Mutating a minibinder against bacterial lysozyme

The target was a bacterial lysozyme: MSPRPPGVAPPPGCTQTTRGSTMNTMTLSQQGIDWLKRVEGQRLQPYDDQTGKAITAWVPGATVGYGHLIVATEWKTLGRVITLEEAEALLRQDLAPFEATVRGCIGTTLTQCQFDALTILCFNIGGGSFKASSVVRMINRPQAPTSYASLQAAWMAWTRSQGKVMQGLVNRRAAEWRMYDSGSYAHW

The starting binder was: MSREERREYLRRFVYKFARAVASGEVSSESQAALLAAFAGYLSPEERQALASSSPEGMVRFLRRFLRR

The two are predicted to dock like this:
């Protein structure tokens, strides 16, 4: 939903906007980071994403923190128990290309909560899918013809994993939409 | 082959490739085979980006792609 008059004012953090020439520097808010941490599981000890078991040597499934995918060259520095601060730093590092994708694709001014919601969506569905999405098209060209009745409908279409509609993705998209539309960072 | 079986096959392919990259045993043939296996699942932009990536960049991208 474009900024139509909702019944509820956004939280104070959502009144901040990307200013025209400065949008290219916006990053996820701490509220957005904390939201994403709750959704992504936390493991401070490296583990194999195929077995769920802790590892002491690198394997192709090596993972740590909030789903950070450890490549072999990282093992010397990440093949240990990491701190919460390190786990957050890895999440921020992993988010950076998705933040850049949102900044590059979206030609309109965004509030912080809209930027957070779009980046979280982009992070989940992938940069290529995000760039090609009706979500991006409808934000940039709200008067253009589309097969979706609303921006919300276009957002809610991203609910499949491995060809099946997944209730977890339906719930996640709805929570992301509330963040975009009304500035709600509520858990679901 | 079911969709779940195909996805598990692709995961094993990426993990075999990741092991080869880690041991310095990657070949142009193995990179091309991996790209071919994923071509039907990737956008044109993703295919182009992947074709120009380092072997480790390919591993990270495809592991993330399969997580979705």
């Amino acid at each position: 939903m474009s900024p139509r008059p909702p019944g509820v004012a956004p939280p104070p953090g959502c009144t901040q906007t990307t200013r025209g020439s400065t949008m290219n520097t916006m990053t996820l808010s701490q509220q957005g980071i904390d939201w994403l941490k709750r959704v992504e599981g936390q493991r401070l000890q490296p583990y194999d994403d195929q077995t769920g078991k802790a590892i002491t040597a690198w394997v192709p499934g090596a993972t740590v923190g909030y789903g950070h995918l450890i490549v072999a060259t990282e093992w010397k520095t990440l093949g240990r128990v990491i701190t919460l601060e390190e786990a957050e730093a890895l999440l921020r590092q992993d988010l950076a290309p998705f933040e850049a994708t949102v900044r590059g694709c979206i030609g309109t001014t965004l509030t912080q909560c809209q930027f957070d919601a779009l980046t979280i969506l982009c992070f989940n569905i992938g940069g290529g899918s995000f760039k090609a999405s009706s979500v991006v098209r409808m934000i940039n060209r709200p008067q253009a013809p589309t097969s979706y009745a609303s921006l919300q409908a276009a957002w809610m279409a991203w609910t499949r994993s491995q060809g099946k509609v997944m209730q977890g993705l339906v719930n996640r998209r709805a929570a992301e939409w509330r963040m975009y539309d009304s500035g709600s960072y509520a858990h679901w | 082959m079911s969709r779940e079986e195909r996805r598990e096959y692709l995961r094993r392919f990426v993990y075999k490739f990741a092991r080869a990259v880690a041991s310095g045993e990657v070949s142009s043939e193995s990179q091309a085979a991996l790209l071919a296996a994923f071509a039907g699942y990737l956008s044109p932009e993703e295919r182009q980006a992947l074709a120009s990536s380092s072997p480790e960049g390919m591993v990270r991208f495809l592991r993330r792609f399969l997580r979705r």

All structures, and all verdicts on how a mutation affected binding, were computed rather than measured.

The first design carried R63H, in the binder's fourth helix. The arginine had formed a salt bridge with target D49, hydrogen-bonded to T63 and the surrounding backbone, and rested on G61 and L69. Computed binding went up sharply, and this became the working design. The histidine kept the bond to target T63 and lay against D49 and L69, while the binder shifted so that its R3 and R6 bonded to target S161 and Q162. A compact ring may have allowed better overall seating, despite the lost bonds.

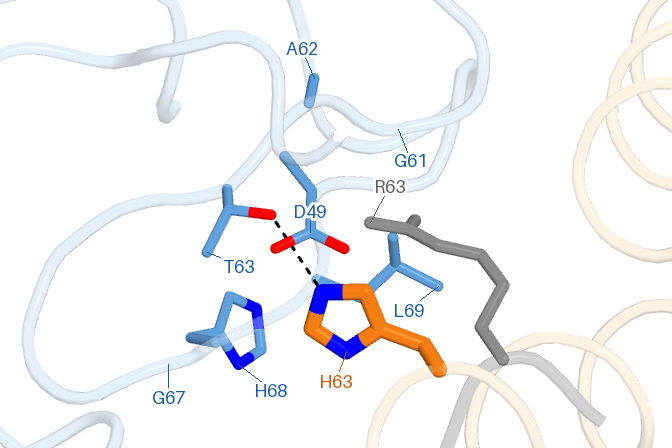
R63H beside target D49, T63 and L69, with the old side chain gray, the new one orange and target residues blue. Each close-up shows one of several predicted models, with close polar atoms joined by dashes; the text counts only contacts that most of the models share.

R7Q/R68H changed an arginine that grazed target Q162 and the terminal arginine, which bonded to the backbone of target N124 and I125. The design ranked far lower and had no reliable pose. Binder R68 had more to lose, making it the likelier cause.

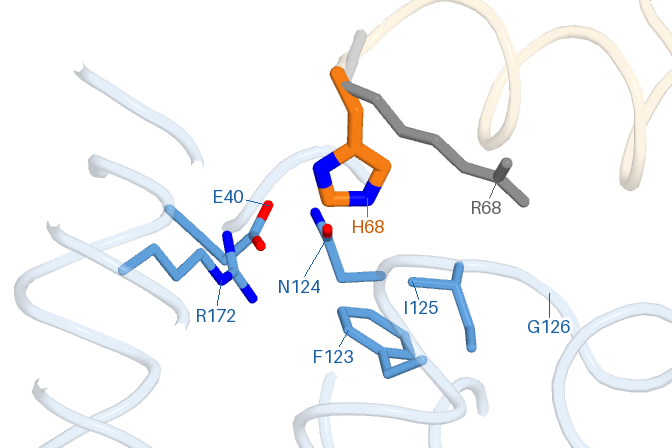
R68H overlaid on the earlier pose, near target N124 and I125.

R3A/R19N/R68A replaced three arginines, which had touched target S161, Q162 and M166 (R3), P60 (R19), and N124 and I125 (R68). The combination was predicted to be strongly deleterious. Again the binder could not be placed with confidence, which added to the suspicion that its R68 mattered, without isolating it.

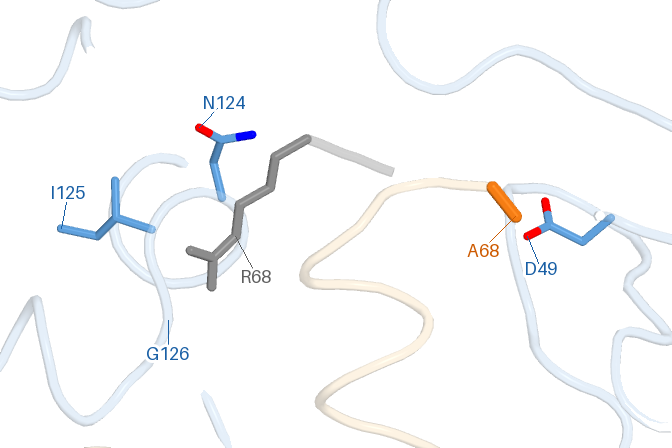
R68A overlaid on the earlier pose, near target N124, I125 and G126.

In R3K/R6A/E56K, the two arginines had bonded to target S161 and Q162, and the glutamate had leaned on target V71. Computed binding fell steeply. K3 retained only target M166, A6 made no stable contact, and K56 just reached target T73. The lost hydrogen bonds may have contributed, but so may the charge reversal.

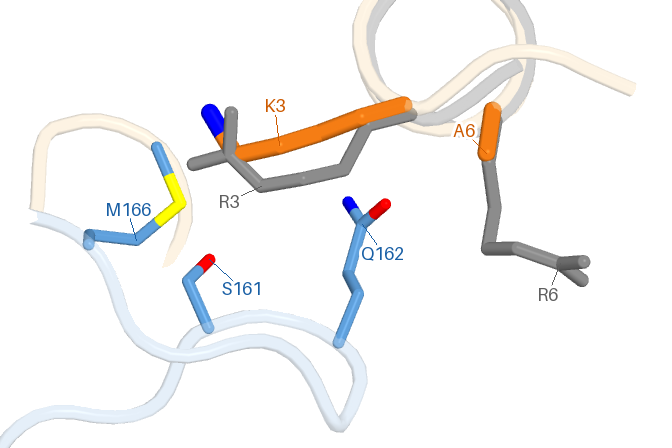
R3K/R6A with target S161, Q162 and M166.

R19Y/V59W/R60H altered residues that rested on target P60, rested on L69 and paired with E74, respectively. It was predicted to weaken binding. Y19 stayed on target P60, W59 added a bond to that proline's backbone, and H60 lay on target L69. These contacts apparently did not repay the loss of the E74 salt bridge and of several first-helix interactions, including binder R11's bridge to target D49.

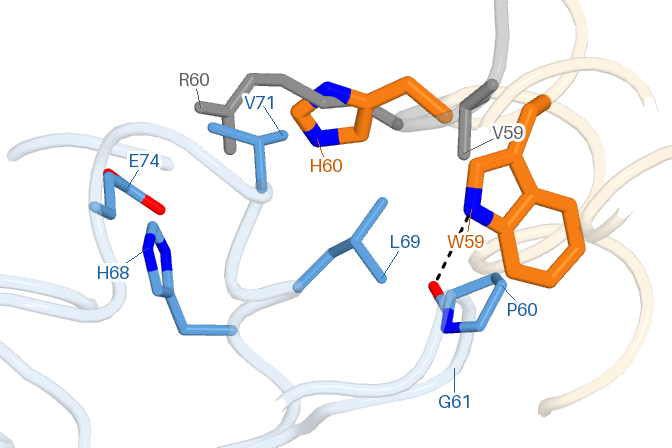
V59W/R60H with target P60, L69 and E74.

Next came Y15E/E56Q/R64H. Binder Y15 had bonded to target D49 and covered Q50, P60 and G61; E56 had touched target V71; and R64 had paired with target E40 while lying on F123. This design ranked far lower, with no trustworthy pose to inspect. A carboxylate beside target D49 would plausibly be repelled, though the other mutations could also be responsible.

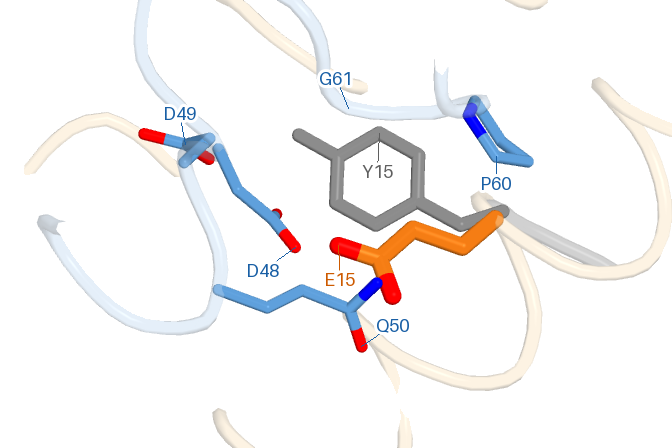
Y15E overlaid on the earlier pose, near target D49, Q50 and P60.

Of the positions in A22G/G40P/Q48R, only A22 had a steady partner, target W58. Computed binding went down. G22 left the tryptophan and only brushed target A72, P40 and R48 made no stable contacts, and binder R6 lost its bond to target Q162. Glycine may have cost both a methyl contact and some helix stability.

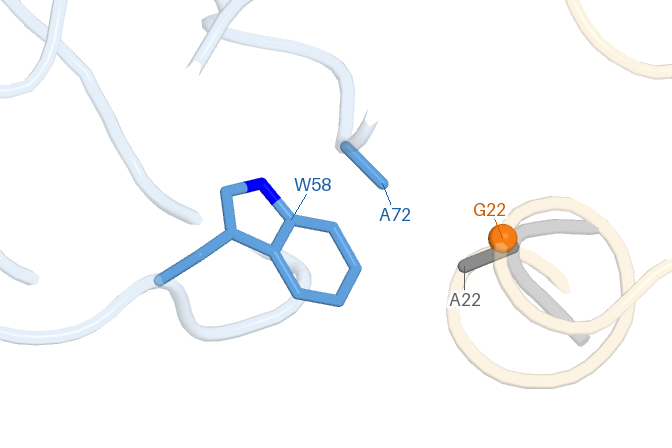
A22G with target W58 and A72.

A18V/V59I enlarged two small hydrophobic residues sitting on target P60 and L69. The pair was predicted to be neutral and was not kept. Both held their partners and V18 also reached target W58, but binder Y15 lost its bond to target D49, so gains and losses may have cancelled.

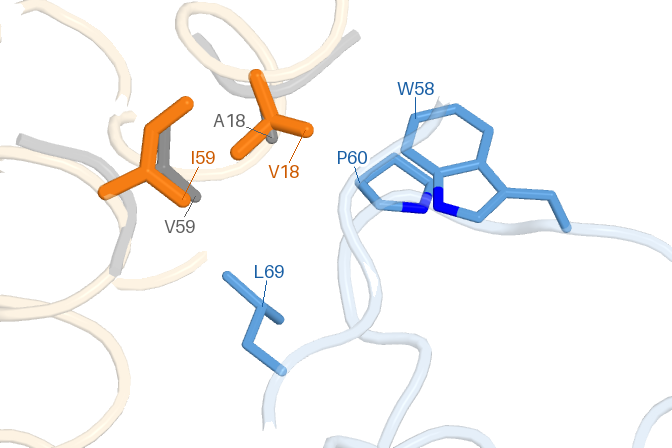
A18V/V59I with target W58, P60 and L69.

R3P/R11K replaced the arginine bonded to target S161 and the one paired with target D49. The ranking hardly moved, and the working design stayed as it was. K11 preserved the salt bridge, bonded to the backbone of target D49 and touched Q50, whereas P3 only skimmed the target. Either binder R3 was dispensable or the lysine compensated for it.

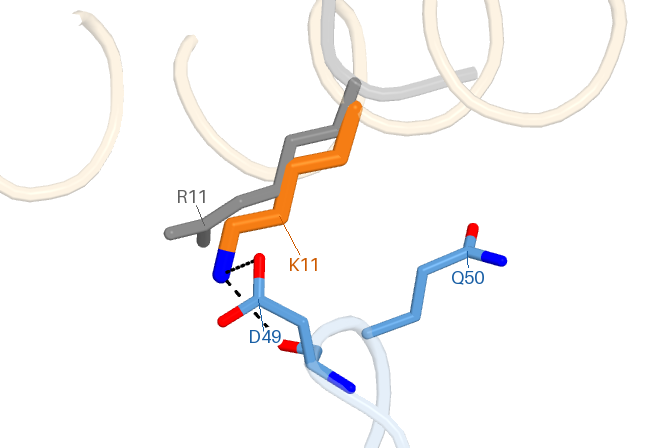
R11K with target D49 and Q50.

A18M/H63S changed the alanine on target P60 and the histidine that met target D49, T63 and L69. It was predicted to weaken binding greatly, and no dependable pose emerged. Serine may have been too small to fill the histidine's place, or methionine too long for the alanine's.

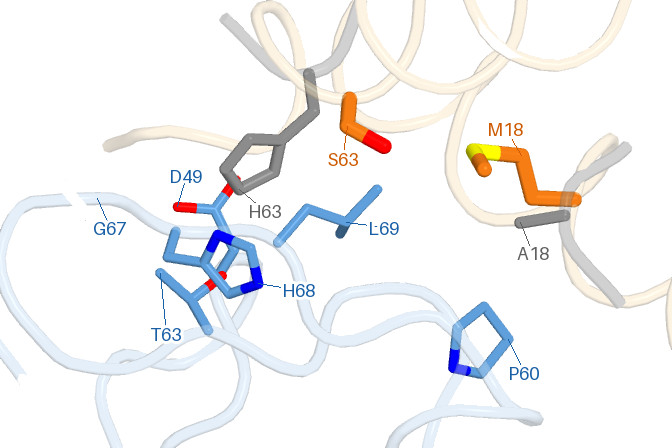
A18M/H63S overlaid on the earlier pose, near target P60, T63 and L69.

Y15S/V59Y exchanged the ring spanning target D49, Q50, P60 and G61 and the valine on target L69. The design ranked lower. S15 bonded to target Q50 and still touched P60, and Y59 bonded to the backbone of target G61, but binder H63 came off target D49. The new hydrogen bonds probably could not replace the broad coverage of Y15.

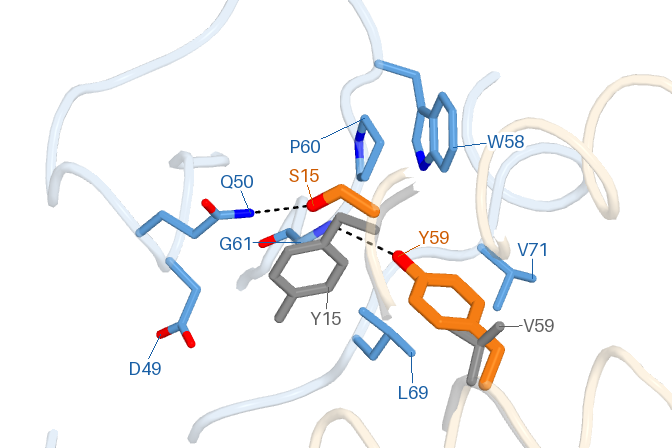
Y15S/V59Y with target Q50, P60, G61 and L69.

With R3S/R60W, the arginines engaging target S161 and E74 were substituted. Computed binding declined. S3 had no lasting contact, and W60 merely grazed target L69 and D94. Both designs that replaced binder R60 had ranked lower, hinting that its charge suited this spot better than a ring.

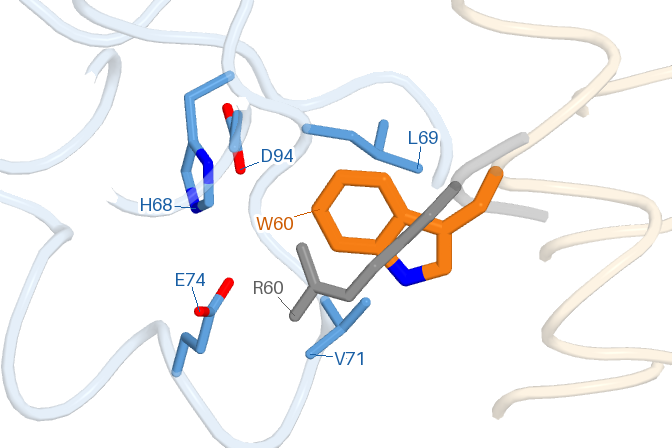
R60W with target L69, E74 and D94.

R11K/F13H/S43E involved the arginine paired with target D49, a phenylalanine with no regular target contact, and a serine brushing target S129. It was predicted to be beneficial and became the working design. K11 again held target D49 by side chain and backbone and touched Q50, H13 stayed off the interface, and E43 lightly met target W158 and R160. The same lysine contacts had appeared in a neutral design, so they alone did not explain the gain.

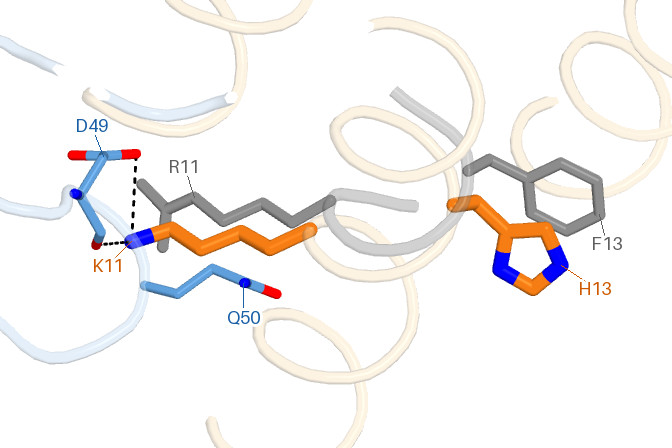
R11K/F13H with target D49 and Q50.

E43Y/F61D/R64H changed that new glutamate, a phenylalanine on target G126, and the arginine engaging target E40 and F123. Computed binding dropped sharply. Y43 settled on target W158 and H64 kept target F123, but the E40 salt bridge was gone and D61 had no stable partner. Putting a charge in place of a hydrophobic ring was a likely cost, as was R64H, now seen in two large losses.

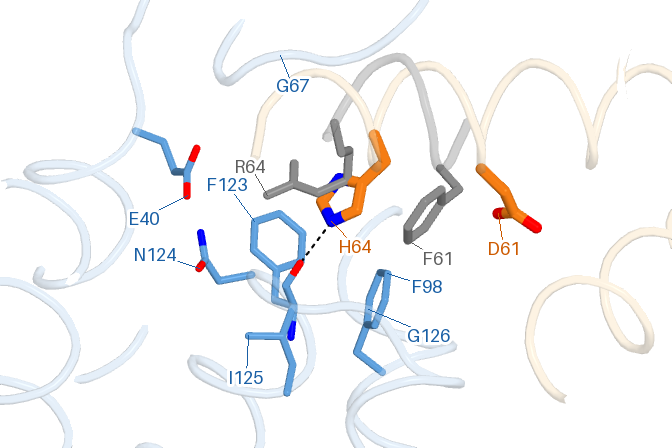
F61D/R64H with target E40, F123 and G126.

In R7Q/A18V/L66K, the arginine and leucine had both skimmed target Q162, and the alanine had sat on target P60. The result ranked far lower. K66 paired with target D49 while binder K11 lost that bridge, and binder R3 let go of target S161 and M166. Since A18V had been tolerated and Q7 still skimmed Q162, suspicion fell on K66, which may have competed for the aspartate or disturbed the binder's own packing.

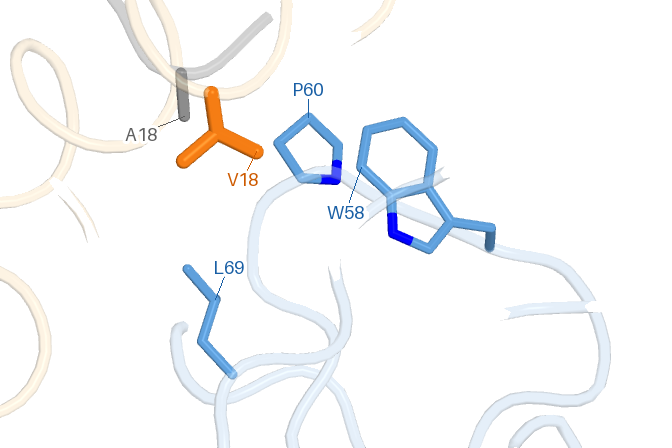
A18V with target W58, P60 and L69.

E8R/K11Y replaced a glutamate lacking any steady contact and the lysine on target D49 and Q50. It was predicted to strengthen binding and was kept. Y11 bonded to target D49 and lay across it and Q50, which R8 just reached. Binder Y15 moved its bonding from target D49 to D48 and the Q50 backbone, where binder R7 also bonded, while binder R3 released target S161 and M166. This richer network around one loop may have outweighed the lost salt bridge.

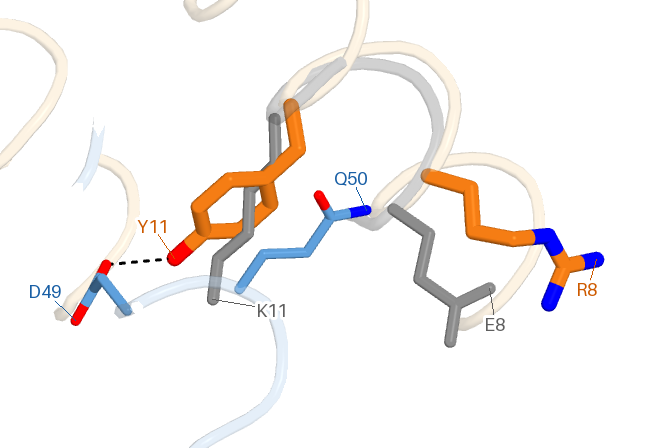
E8R/K11Y with target D49 and Q50.

That design was the best overall, carrying E8R/R11Y/F13H/S43E/R63H relative to the start and ranking far higher, with a confidently predicted interface: MSREERRRYLYRHVYKFARAVASGEVSSESQAALLAAFAGYLEPEERQALASSSPEGMVRFLHRFLRR

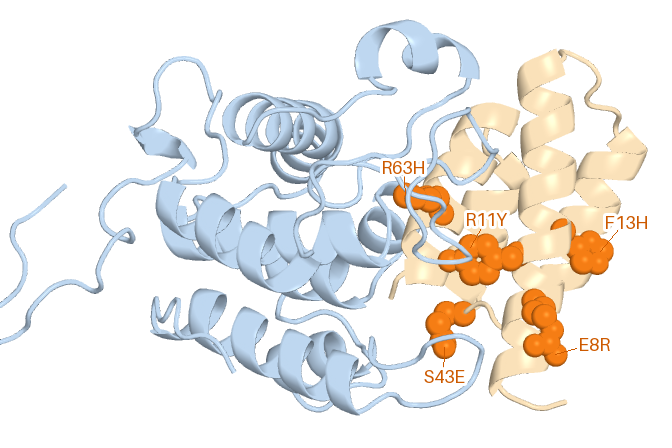
The final complex, with the target pale blue, the binder pale orange and the mutated side chains as orange spheres.

The predictions favored, most clearly, histidine at binder position 63, against target D49, T63 and L69; this was the only mutation tested alone. The combined mutations pointed to tyrosines at 11 and 15, which can both cover and hydrogen-bond to the target's D48 to Q50 loop, and to small hydrophobic residues at 18 and 22, facing target P60 and W58. They also favored keeping binder F61, R64 and R68 along target F123 to G126, and arginine at 60. Changes to avoid, though each was seen only in company, were a small or acidic residue at binder position 15, glycine at 22, bulky rings at 59 or 60, a charge at 61 or 66, and shorter side chains at 63, 64 or 68.